The starting design is a 91-residue minibinder that lays its strands and loops across a loop-rich surface of its target, a radical SAM protein from Chloroflexota. All structures and effects described here are predictions from a structural model, plausible but untested by experiment.

Target sequence: MKALILQRLRVQFSKTGPARFIGNLDLMRLWERAARRAGLALAYSEGFHPQPRMQLGAPLPLGYVGDAELLDLWLANPTEPAALLQTWNTVLPLGIAVQAVTEIVEREAALSAQVTSARFSVLPNCESAAPDLPKCVLALLEQKQILRINKRGKEYDLRPLVEELTATPAGWLEMQLAARPAATGRPEEVITAMGLDPCRPAIHRRYLILIDKASASG

Starting design: MDDDNGGFANQQEDDDEYLLALRDPKTGKVDVYIADSDGSGAAAEKWTFDPADPRGAALVRAYRRNNLDAFLDELERIDPELGARARAIVR

This is the structural model for those sequences.
Amino acid sequence: MKALILQRLRVQFSKTGPARFIGNLDLMRLWERAARRAGLALAYSEGFHPQPRMQLGAPLPLGYVGDAELLDLWLANPTEPAALLQTWNTVLPLGIAVQAVTEIVEREAALSAQVTSARFSVLPNCESAAPDLPKCVLALLEQKQILRINKRGKEYDLRPLVEELTATPAGWLEMQLAARPAATGRPEEVITAMGLDPCRPAIHRRYLILIDKASASG
Amino acid sequence: MDDDNGGFANQQEDDDEYLLALRDPKTGKVDVYIADSDGSGAAAEKWTFDPADPRGAALVRAYRRNNLDAFLDELERIDPELGARARAIVR
Repeated sequence: MKALILQRLRVQFSKTGPARFIGNLDLMRLWERAARRAGLALAYSEGFHPQPRMQLGAPLPLGYVGDAELLDLWLANPTEPAALLQTWNTVLPLGIAVQAVTEIVEREAALSAQVTSARFSVLPNCESAAPDLPKCVLALLEQKQILRINKRGKEYDLRPLVEELTATPAGWLEMQLAARPAATGRPEEVITAMGLDPCRPAIHRRYLILIDKASASG
Repeated sequence: MDDDNGGFANQQEDDDEYLLALRDPKTGKVDVYIADSDGSGAAAEKWTFDPADPRGAALVRAYRRNNLDAFLDELERIDPELGARARAIVR
């Protein structure tokens, strides 16, 4: 059995407009099709049900705008990253655009294991009288603990997941939330904990924050 | 030496559950998470498998071979309930 030399690429892409409503499973299928339409040889897992070797930095909740999402993928036949940026942007559907393609030449941990936090900009769009957002922010940050119940009925503390929270004069909330596998904060939970109801927020995940390169060495 | 293969990340669109399997490069252990697909992983369930443990060694080898079917088989052998949950998420 010969060792296969694979090229590991990191794609930064935006997911906007109608693409906000493409779920993560469909997004992975979309990337698989985009690779095939670009003539690329994706690497696949072994077994009866081969899976393309691809990994999102973090799943993006349905309806969120993603400004700088990350995807790692492995190619069996190496390709020049600059050529891929142009090629992929000709085959991707409306609302998905490649911003950068970087070759990962050093040994690294899985992409999602490197993500620690995410930055968000959130417009609450509350239907009640305009809230005093700076006051709401202060009140939340002064709490020592914010107990929430997840969808499976398990209790957790939201407070340590809120790394930064500010309000802008234009009425936006700027949030930095933890985004580790077992420690992820949601903008909607923050809005609810601030006592803002009812709201139909516009949520933009601006970018993912990775651990330091020195800390990520294997 | 192999790159980390990116692990396994699977979900069904109509399901709130998200399966993630990641290897810690410092310890060689594989962590399995079941979390909400909407990113509310703060209370995600976590299981850890050690390649030095005879029970976990085959699972870690399946991970390193990037073989999801074998990985799920080993997971089910070690913990039938967890394996059944994981297989339901993948399908």

The binder's strand residues Tyr18, Leu20, Leu22 and Tyr33 cover the target's Pro59, Ser112, Ala113, Pro181 and Ala182. Its acidic Glu17, Asp36 and Asp38 form salt bridges with a basic patch made of target Lys151, Arg152 and Arg186. Farther along, binder Asn66, Asn67 and Asp69 meet the target loop running from Ser45 to His49. Every edit below is made in the binder, and each variant is compared with the best design so far.

## Variant 1: A9Q

Q: Binder Ala9, in the first strand, has no lasting contact with the target. What does A9Q do?

A: Predicted binding is improved, and the edit is carried forward. Gln9 lies against target Gln55 and Leu56, hydrogen bonding to the Leu56 backbone and to target Ser112. The longer side chain probably spans a gap that alanine cannot.

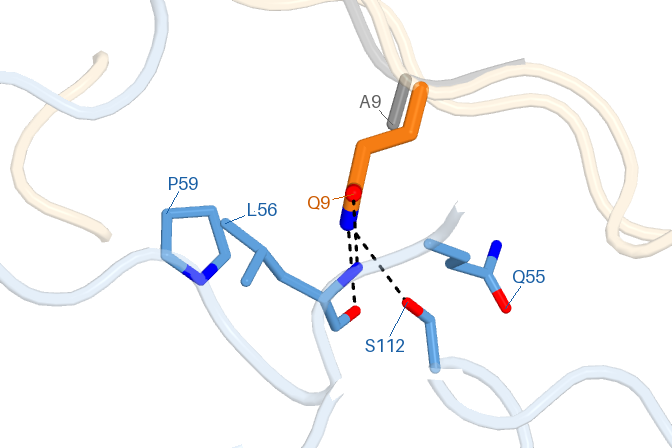
A9Q near target Gln55, Leu56, Pro59 and Ser112, with the old side chain gray, the new one orange and target residues blue. The close-ups each come from a single predicted structure, whose polar contacts are dashed; the text follows the consensus of the predictions, so the two can differ.

## Variant 2: Q9S

Q: Binder Gln9 now reaches target Gln55, Leu56 and Ser112. How does Q9S fare?

A: It comes out behind in the prediction, so Gln9 stays. Ser9 makes no stable contact, suggesting that a polar group needs enough reach to be useful here.

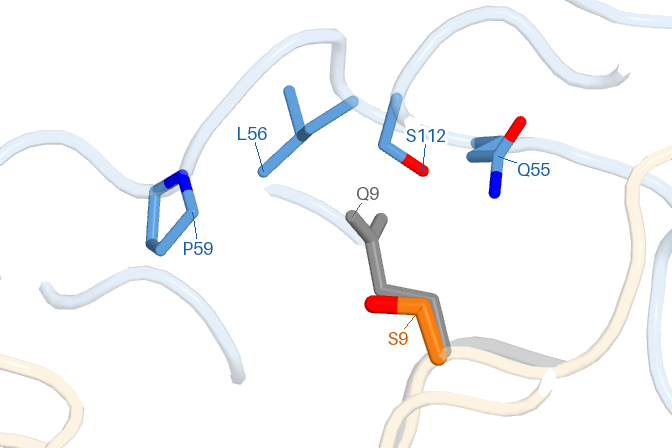
Q9S with target Gln55, Leu56, Pro59 and Ser112.

## Variant 3: D4R, E17D, N67E

Q: Binder Asp4 rests on target Ala109 and Ala110, Glu17 pairs with target Arg152, and Asn67 touches target Glu46. What follows from D4R, E17D and N67E together?

A: Predicted affinity decreases, and the edits are dropped. Arg4 makes a backbone hydrogen bond with target Trp74 but sits near the positive target Arg107. Asp17 keeps the salt bridge with less packing, and Glu67 lies against the acidic target Glu46. Charge repulsion may contribute, though no edit is tested alone.

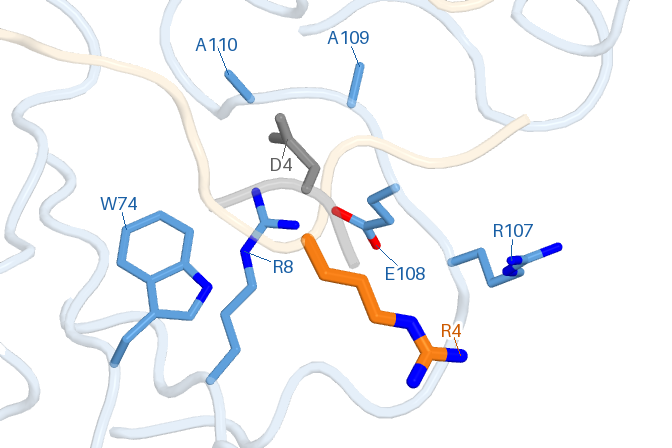
D4R among target Trp74, Arg107, Ala109 and Ala110.

## Variant 4: D4T, Y33R, E45Q

Q: Binder Asp4 meets target Ala109 and Ala110, Tyr33 covers target Pro181 and Ala182, and Glu45 grazes target Lys154. What happens with D4T, Y33R and E45Q?

A: The result is a large predicted loss, and none is kept. The model cannot place this binder reliably, so there are no new contacts to interpret. Replacing an aromatic ring with a charge over a nonpolar patch is one possible cause.

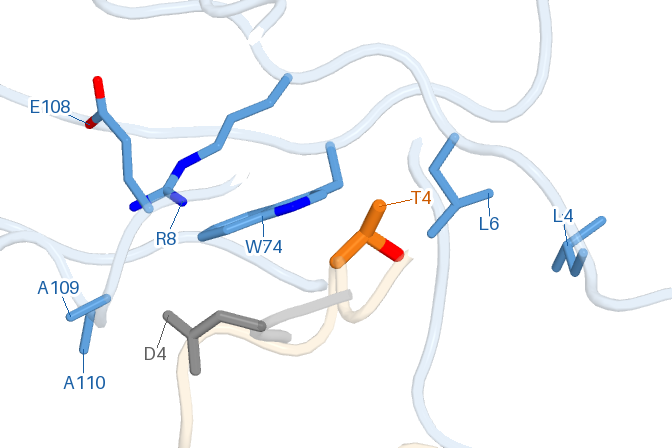
D4T with target Arg8, Trp74, Ala109 and Ala110.

## Variant 5: N10F, G41N, A43V

Q: Binder Asn10 brushes target Gln51, Gly41 pairs its backbone with target Ala183 and Thr184, and Ala43 touches target Lys154. How do N10F, G41N and A43V fare?

A: This variant is predicted to bind better, and all three edits are carried forward. Phe10 settles against target Gln51, Asn41 makes a backbone hydrogen bond with target Asn150, and Val43 skims target Tyr156 and Ala182. Backbone pairing with target Thr184 passes to binder Ala42. The added ring, the rearranged loop or both could be responsible.

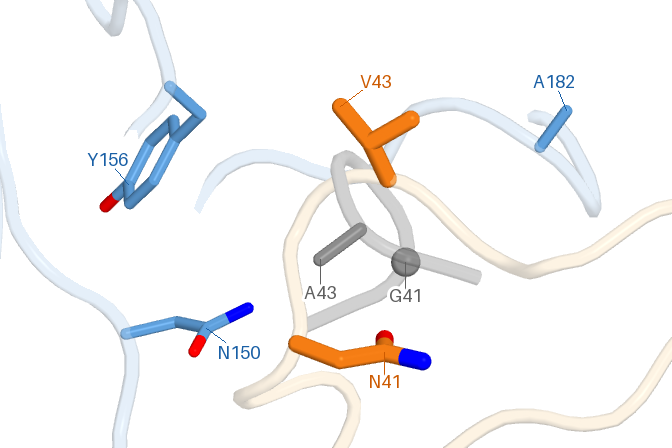
G41N and A43V near target Asn150, Tyr156 and Ala182, with the old binder laid onto the new pose.

## Variant 6: E13Q

Q: Binder Glu13, in a loop, leans on target Leu25. What is the effect of E13Q?

A: Predicted binding is reduced, so Glu13 remains. Gln13 still touches target Leu25, but binder Asn41 loses its bond to target Asn150, and binder Asp69 its packing against target Phe48. The negative charge may be useful near target Arg29, although the local contacts do not settle this.

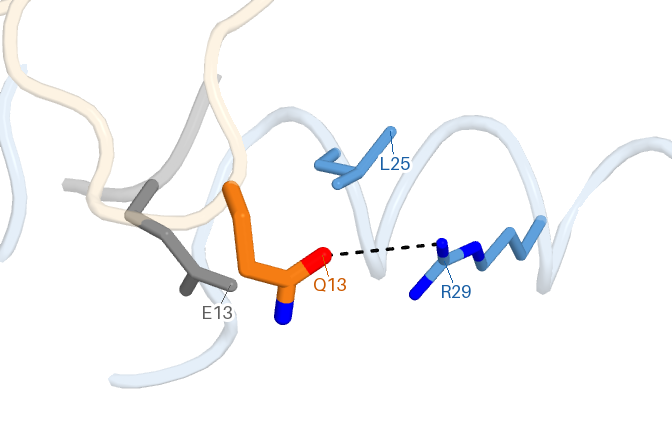
E13Q beside target Leu25 and Arg29.

## Variant 7: D15E

Q: Binder Asp15 sits in the same loop without a regular partner on the target. What does D15E change?

A: It brings a predicted loss and is set aside. Glu15 finds no partner either, while binder Gln11 leaves target Leu25 and binder Asn41 loses its bond to target Asn150. The effect may be indirect, since contacts at the edited position do not explain it.

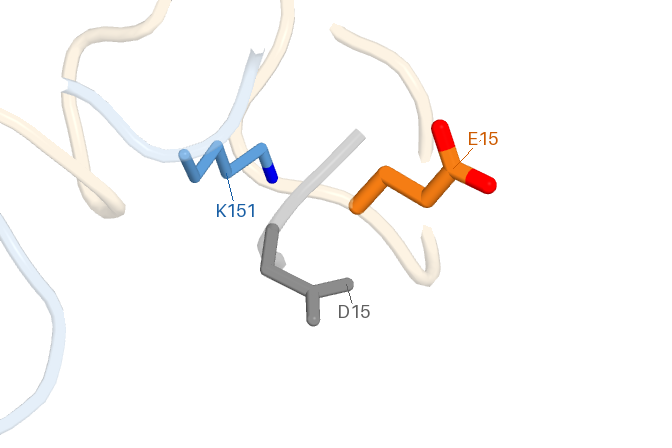
D15E shown with target Lys151.

## Variant 8: L20F

Q: Binder Leu20, in the second strand, fits against target Ser112 and Pro181. How does L20F compare?

A: It comes out far behind in the prediction, and Leu20 stays. Phe20 keeps those partners and adds target Pro59, but target Ser112 loses its hydrogen bond with binder Gln9 and its packing with binder Leu22. The ring probably crowds a closely fitted spot, costing its neighbors more than it adds.

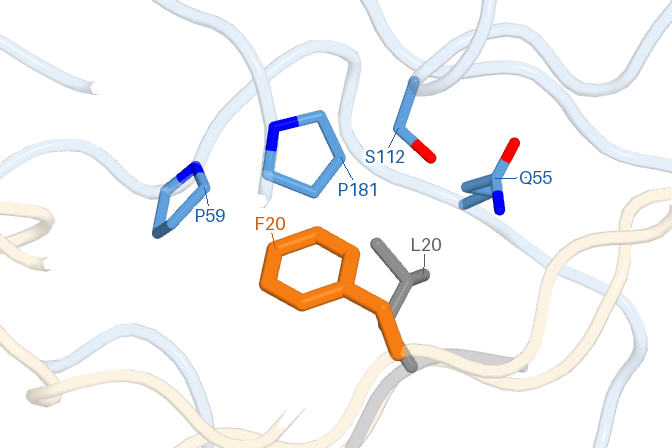
L20F among target Gln55, Pro59, Ser112 and Pro181.

## Variant 9: Q11F

Q: Binder Gln11, in the first strand, touches target Asn24 and Leu25. What comes of Q11F?

A: Predicted affinity increases, and the edit is carried forward. Phe11 keeps both partners and also reaches target Met28, Leu56 and Pro59, a nonpolar patch that likely suits a ring better than an amide. Binder Asp15 gains a hydrogen bond to target Asn24, while binder Gln9 gives up its bond to target Ser112.

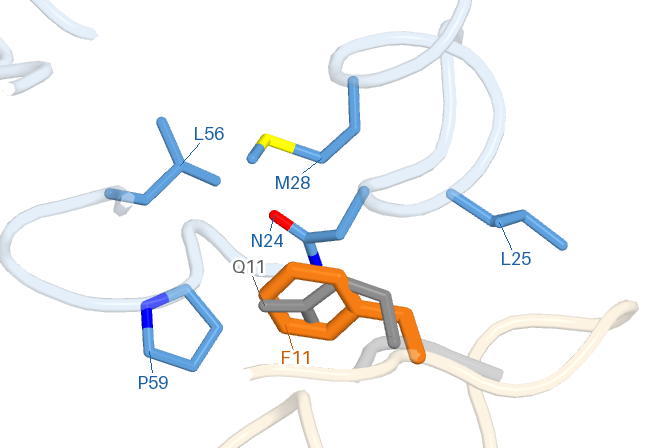
Q11F with target Asn24, Leu25, Met28, Leu56 and Pro59.

## Variant 10: Q9F, A42L, N66K

Q: Binder Gln9 bonds to the target's Leu56 backbone, Ala42 meets target Tyr156 and Thr184, and Asn66 contacts target Ser45 and Glu46 and bonds to target Arg53. What do Q9F, A42L and N66K do?

A: Predicted binding is greatly reduced, and all are dropped. Phe9 keeps its packing but cannot make the hydrogen bond, Leu42 extends to target Gly185 and Arg186, and Lys66 puts a positive charge beside target Arg53. Lost hydrogen bonds and repulsion plausibly outweigh the extra packing, though each edit's share is unknown.

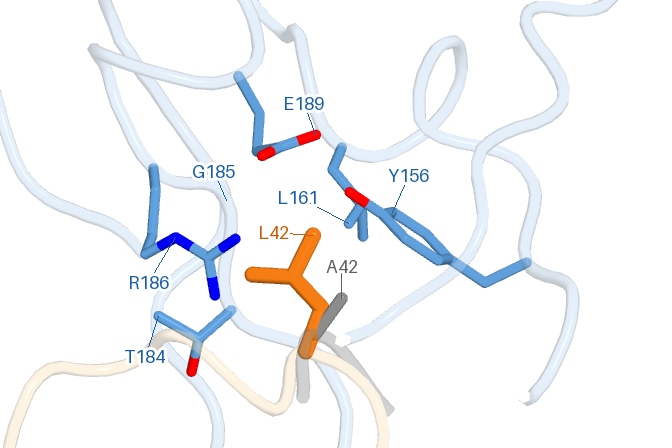
A42L near target Tyr156, Thr184, Gly185 and Arg186.

## Variant 11: Y33W

Q: Binder Tyr33, in the third strand, lies over target Pro181 and Ala182. What happens with Y33W?

A: Predicted binding is essentially unchanged, so Tyr33 is retained. Trp33 rests on target Pro181 alone, and binder Gln9 regains its bond to target Ser112. Either aromatic side chain seems able to cover the proline.

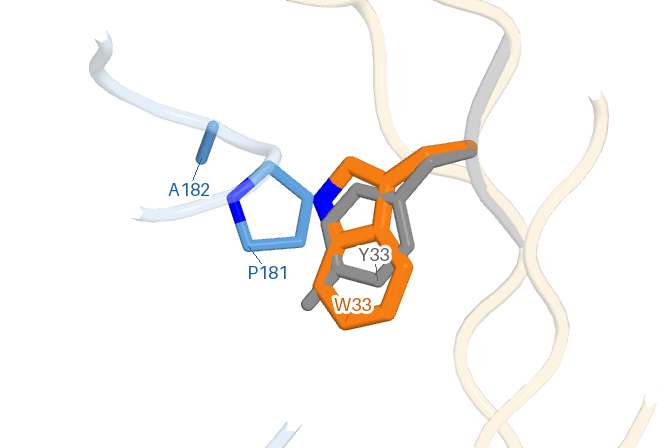
Y33W beside target Pro181 and Ala182.

## Variant 12: R65H

Q: Binder Arg65, in the first helix, makes only glancing contact with target Glu46. How does R65H fare?

A: It comes out about level in the prediction and is not adopted. His65 touches target Glu46 just as lightly, which suggests that this position contributes little.

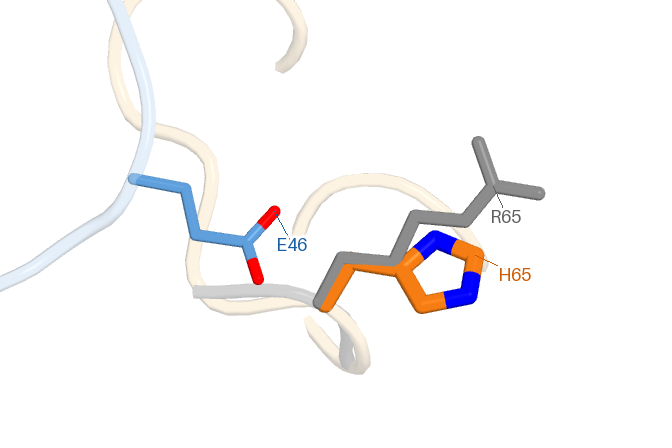
R65H with target Glu46.

## Variant 13: Q9E, D16E, D38P

Q: Binder Gln9 meets target Gln55 and Leu56, Asp16 forms salt bridges with target Lys151 and Arg152, and Asp38 contacts target Pro61 and Arg186. What follows from Q9E, D16E and D38P?

A: The variant is predicted to bind worse, and the best design so far stands. Glu9 keeps the bond to the target's Leu56 backbone but loses its packing, and Glu16 loses the salt bridges. Pro38 touches target Pro59 and lacks the backbone hydrogen bond to target Arg186. Any of these changes could matter.

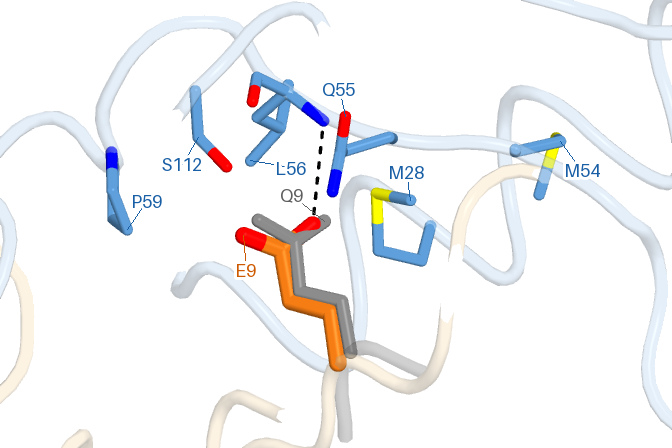
Q9E among target Gln55, Leu56, Pro59 and Ser112.

## Variant 14: D4V, P25V, N41T

Q: In the binder's loops, Asp4 contacts target Ala109 and Ala110, Pro25 touches target Ala109, and Asn41 has a backbone hydrogen bond with target Asn150. What do D4V, P25V and N41T change?

A: Predicted affinity stays about the same, and none is carried forward. Val4 leaves the alanines and just brushes target Arg53, while Val25 and Thr41 preserve the earlier contacts. These positions appear tolerant, unless opposing effects cancel.

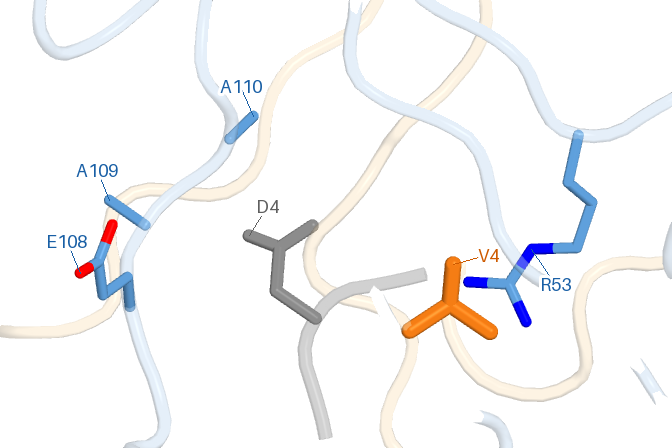
D4V with target Arg53, Glu108, Ala109 and Ala110.

## Variant 15: Q9R, E13K, L20A

Q: Binder Gln9 bonds to target Leu56, Glu13 pairs with target Arg29 close to target Asp26, and Leu20 sits against target Ser112 and Pro181. How do Q9R, E13K and L20A compare?

A: Predicted affinity decreases sharply, and the edits are discarded. Arg9 loses the hydrogen bond, Ala20 has no lasting contact, and binder Leu22 comes away from target Ser112 and Ala113. Lys13 forms a salt bridge with target Asp26, but this apparently cannot offset the loosened strands. The loss cannot be assigned to one edit.

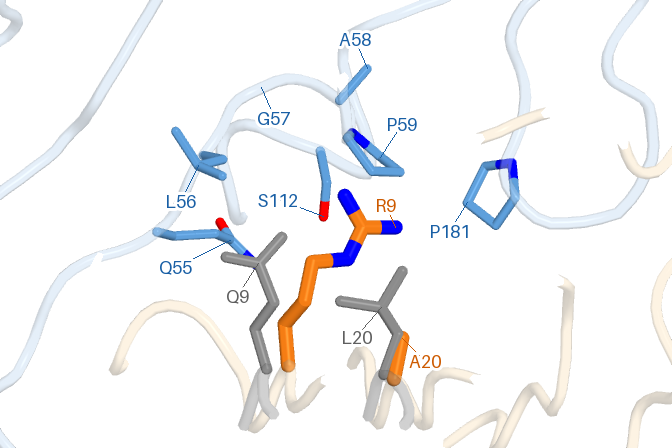
Q9R and L20A near target Gln55, Leu56, Pro59, Ser112 and Pro181.

## Variant 16: E17V, L68D, D69A

Q: Binder Glu17 pairs with target Arg152, Leu68 touches target Gln51, and Asp69 hydrogen bonds to target Phe48 and His49. What is the effect of E17V, L68D and D69A?

A: There is no clear predicted gain or loss, and the edits are not kept. Val17 and Ala69 give up those polar contacts. Meanwhile binder Asp68 bonds to target Ser45, and binder Asp38 gains a salt bridge with target Lys151, which may compensate.

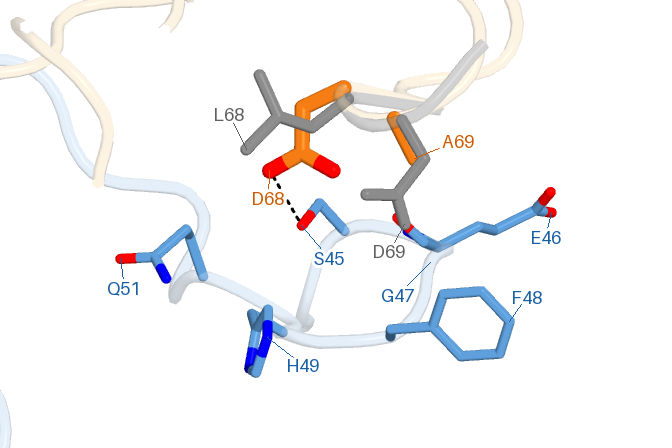
D69A and L68D with target Ser45, Glu46, Phe48, His49 and Gln51.

## The final design and what the target favors

The best design overall is variant 9, which carries A9Q, N10F, Q11F, G41N and A43V and is predicted to bind far better than the start.

Final design: MDDDNGGFQFFQEDDDEYLLALRDPKTGKVDVYIADSDGSNAVAEKWTFDPADPRGAALVRAYRRNNLDAFLDELERIDPELGARARAIVR

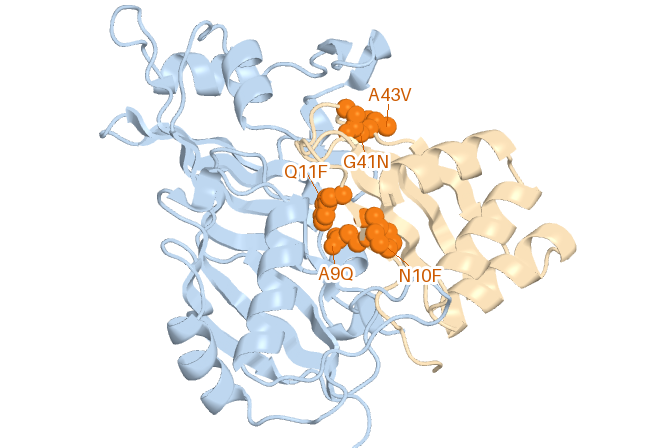
The final complex, with the target pale blue, the binder pale orange and side chains that differ from the start as orange spheres.

The predictions favor closely fitted side chains on the binder's strands. At position 9 they favor glutamine, which both lies against target Gln55 and Leu56 and bonds to the Leu56 backbone. At position 11 they favor phenylalanine, facing target Leu25, Met28, Leu56 and Pro59. Position 20 suits the moderate bulk of leucine, and position 33 accepts tyrosine or tryptophan over target Pro181. Binder Phe10, Asn41 and Val43 are supported only as a group.

Around this center, the predictions favor keeping binder Glu13 and Asp15, and probably acidic residues such as Asp16 and Asp36 opposite target Lys151 and Arg152. Binder position 65 looks more forgiving, as do 17, 25, 68 and 69 on the evidence of combined edits.

The predictions argue against a short side chain at binder position 9 and a bulky ring at 20. Less directly, they also argue against shrinking binder Leu20, putting a charge at 9 or 33, or placing positive side chains beside target Arg53 and Arg107.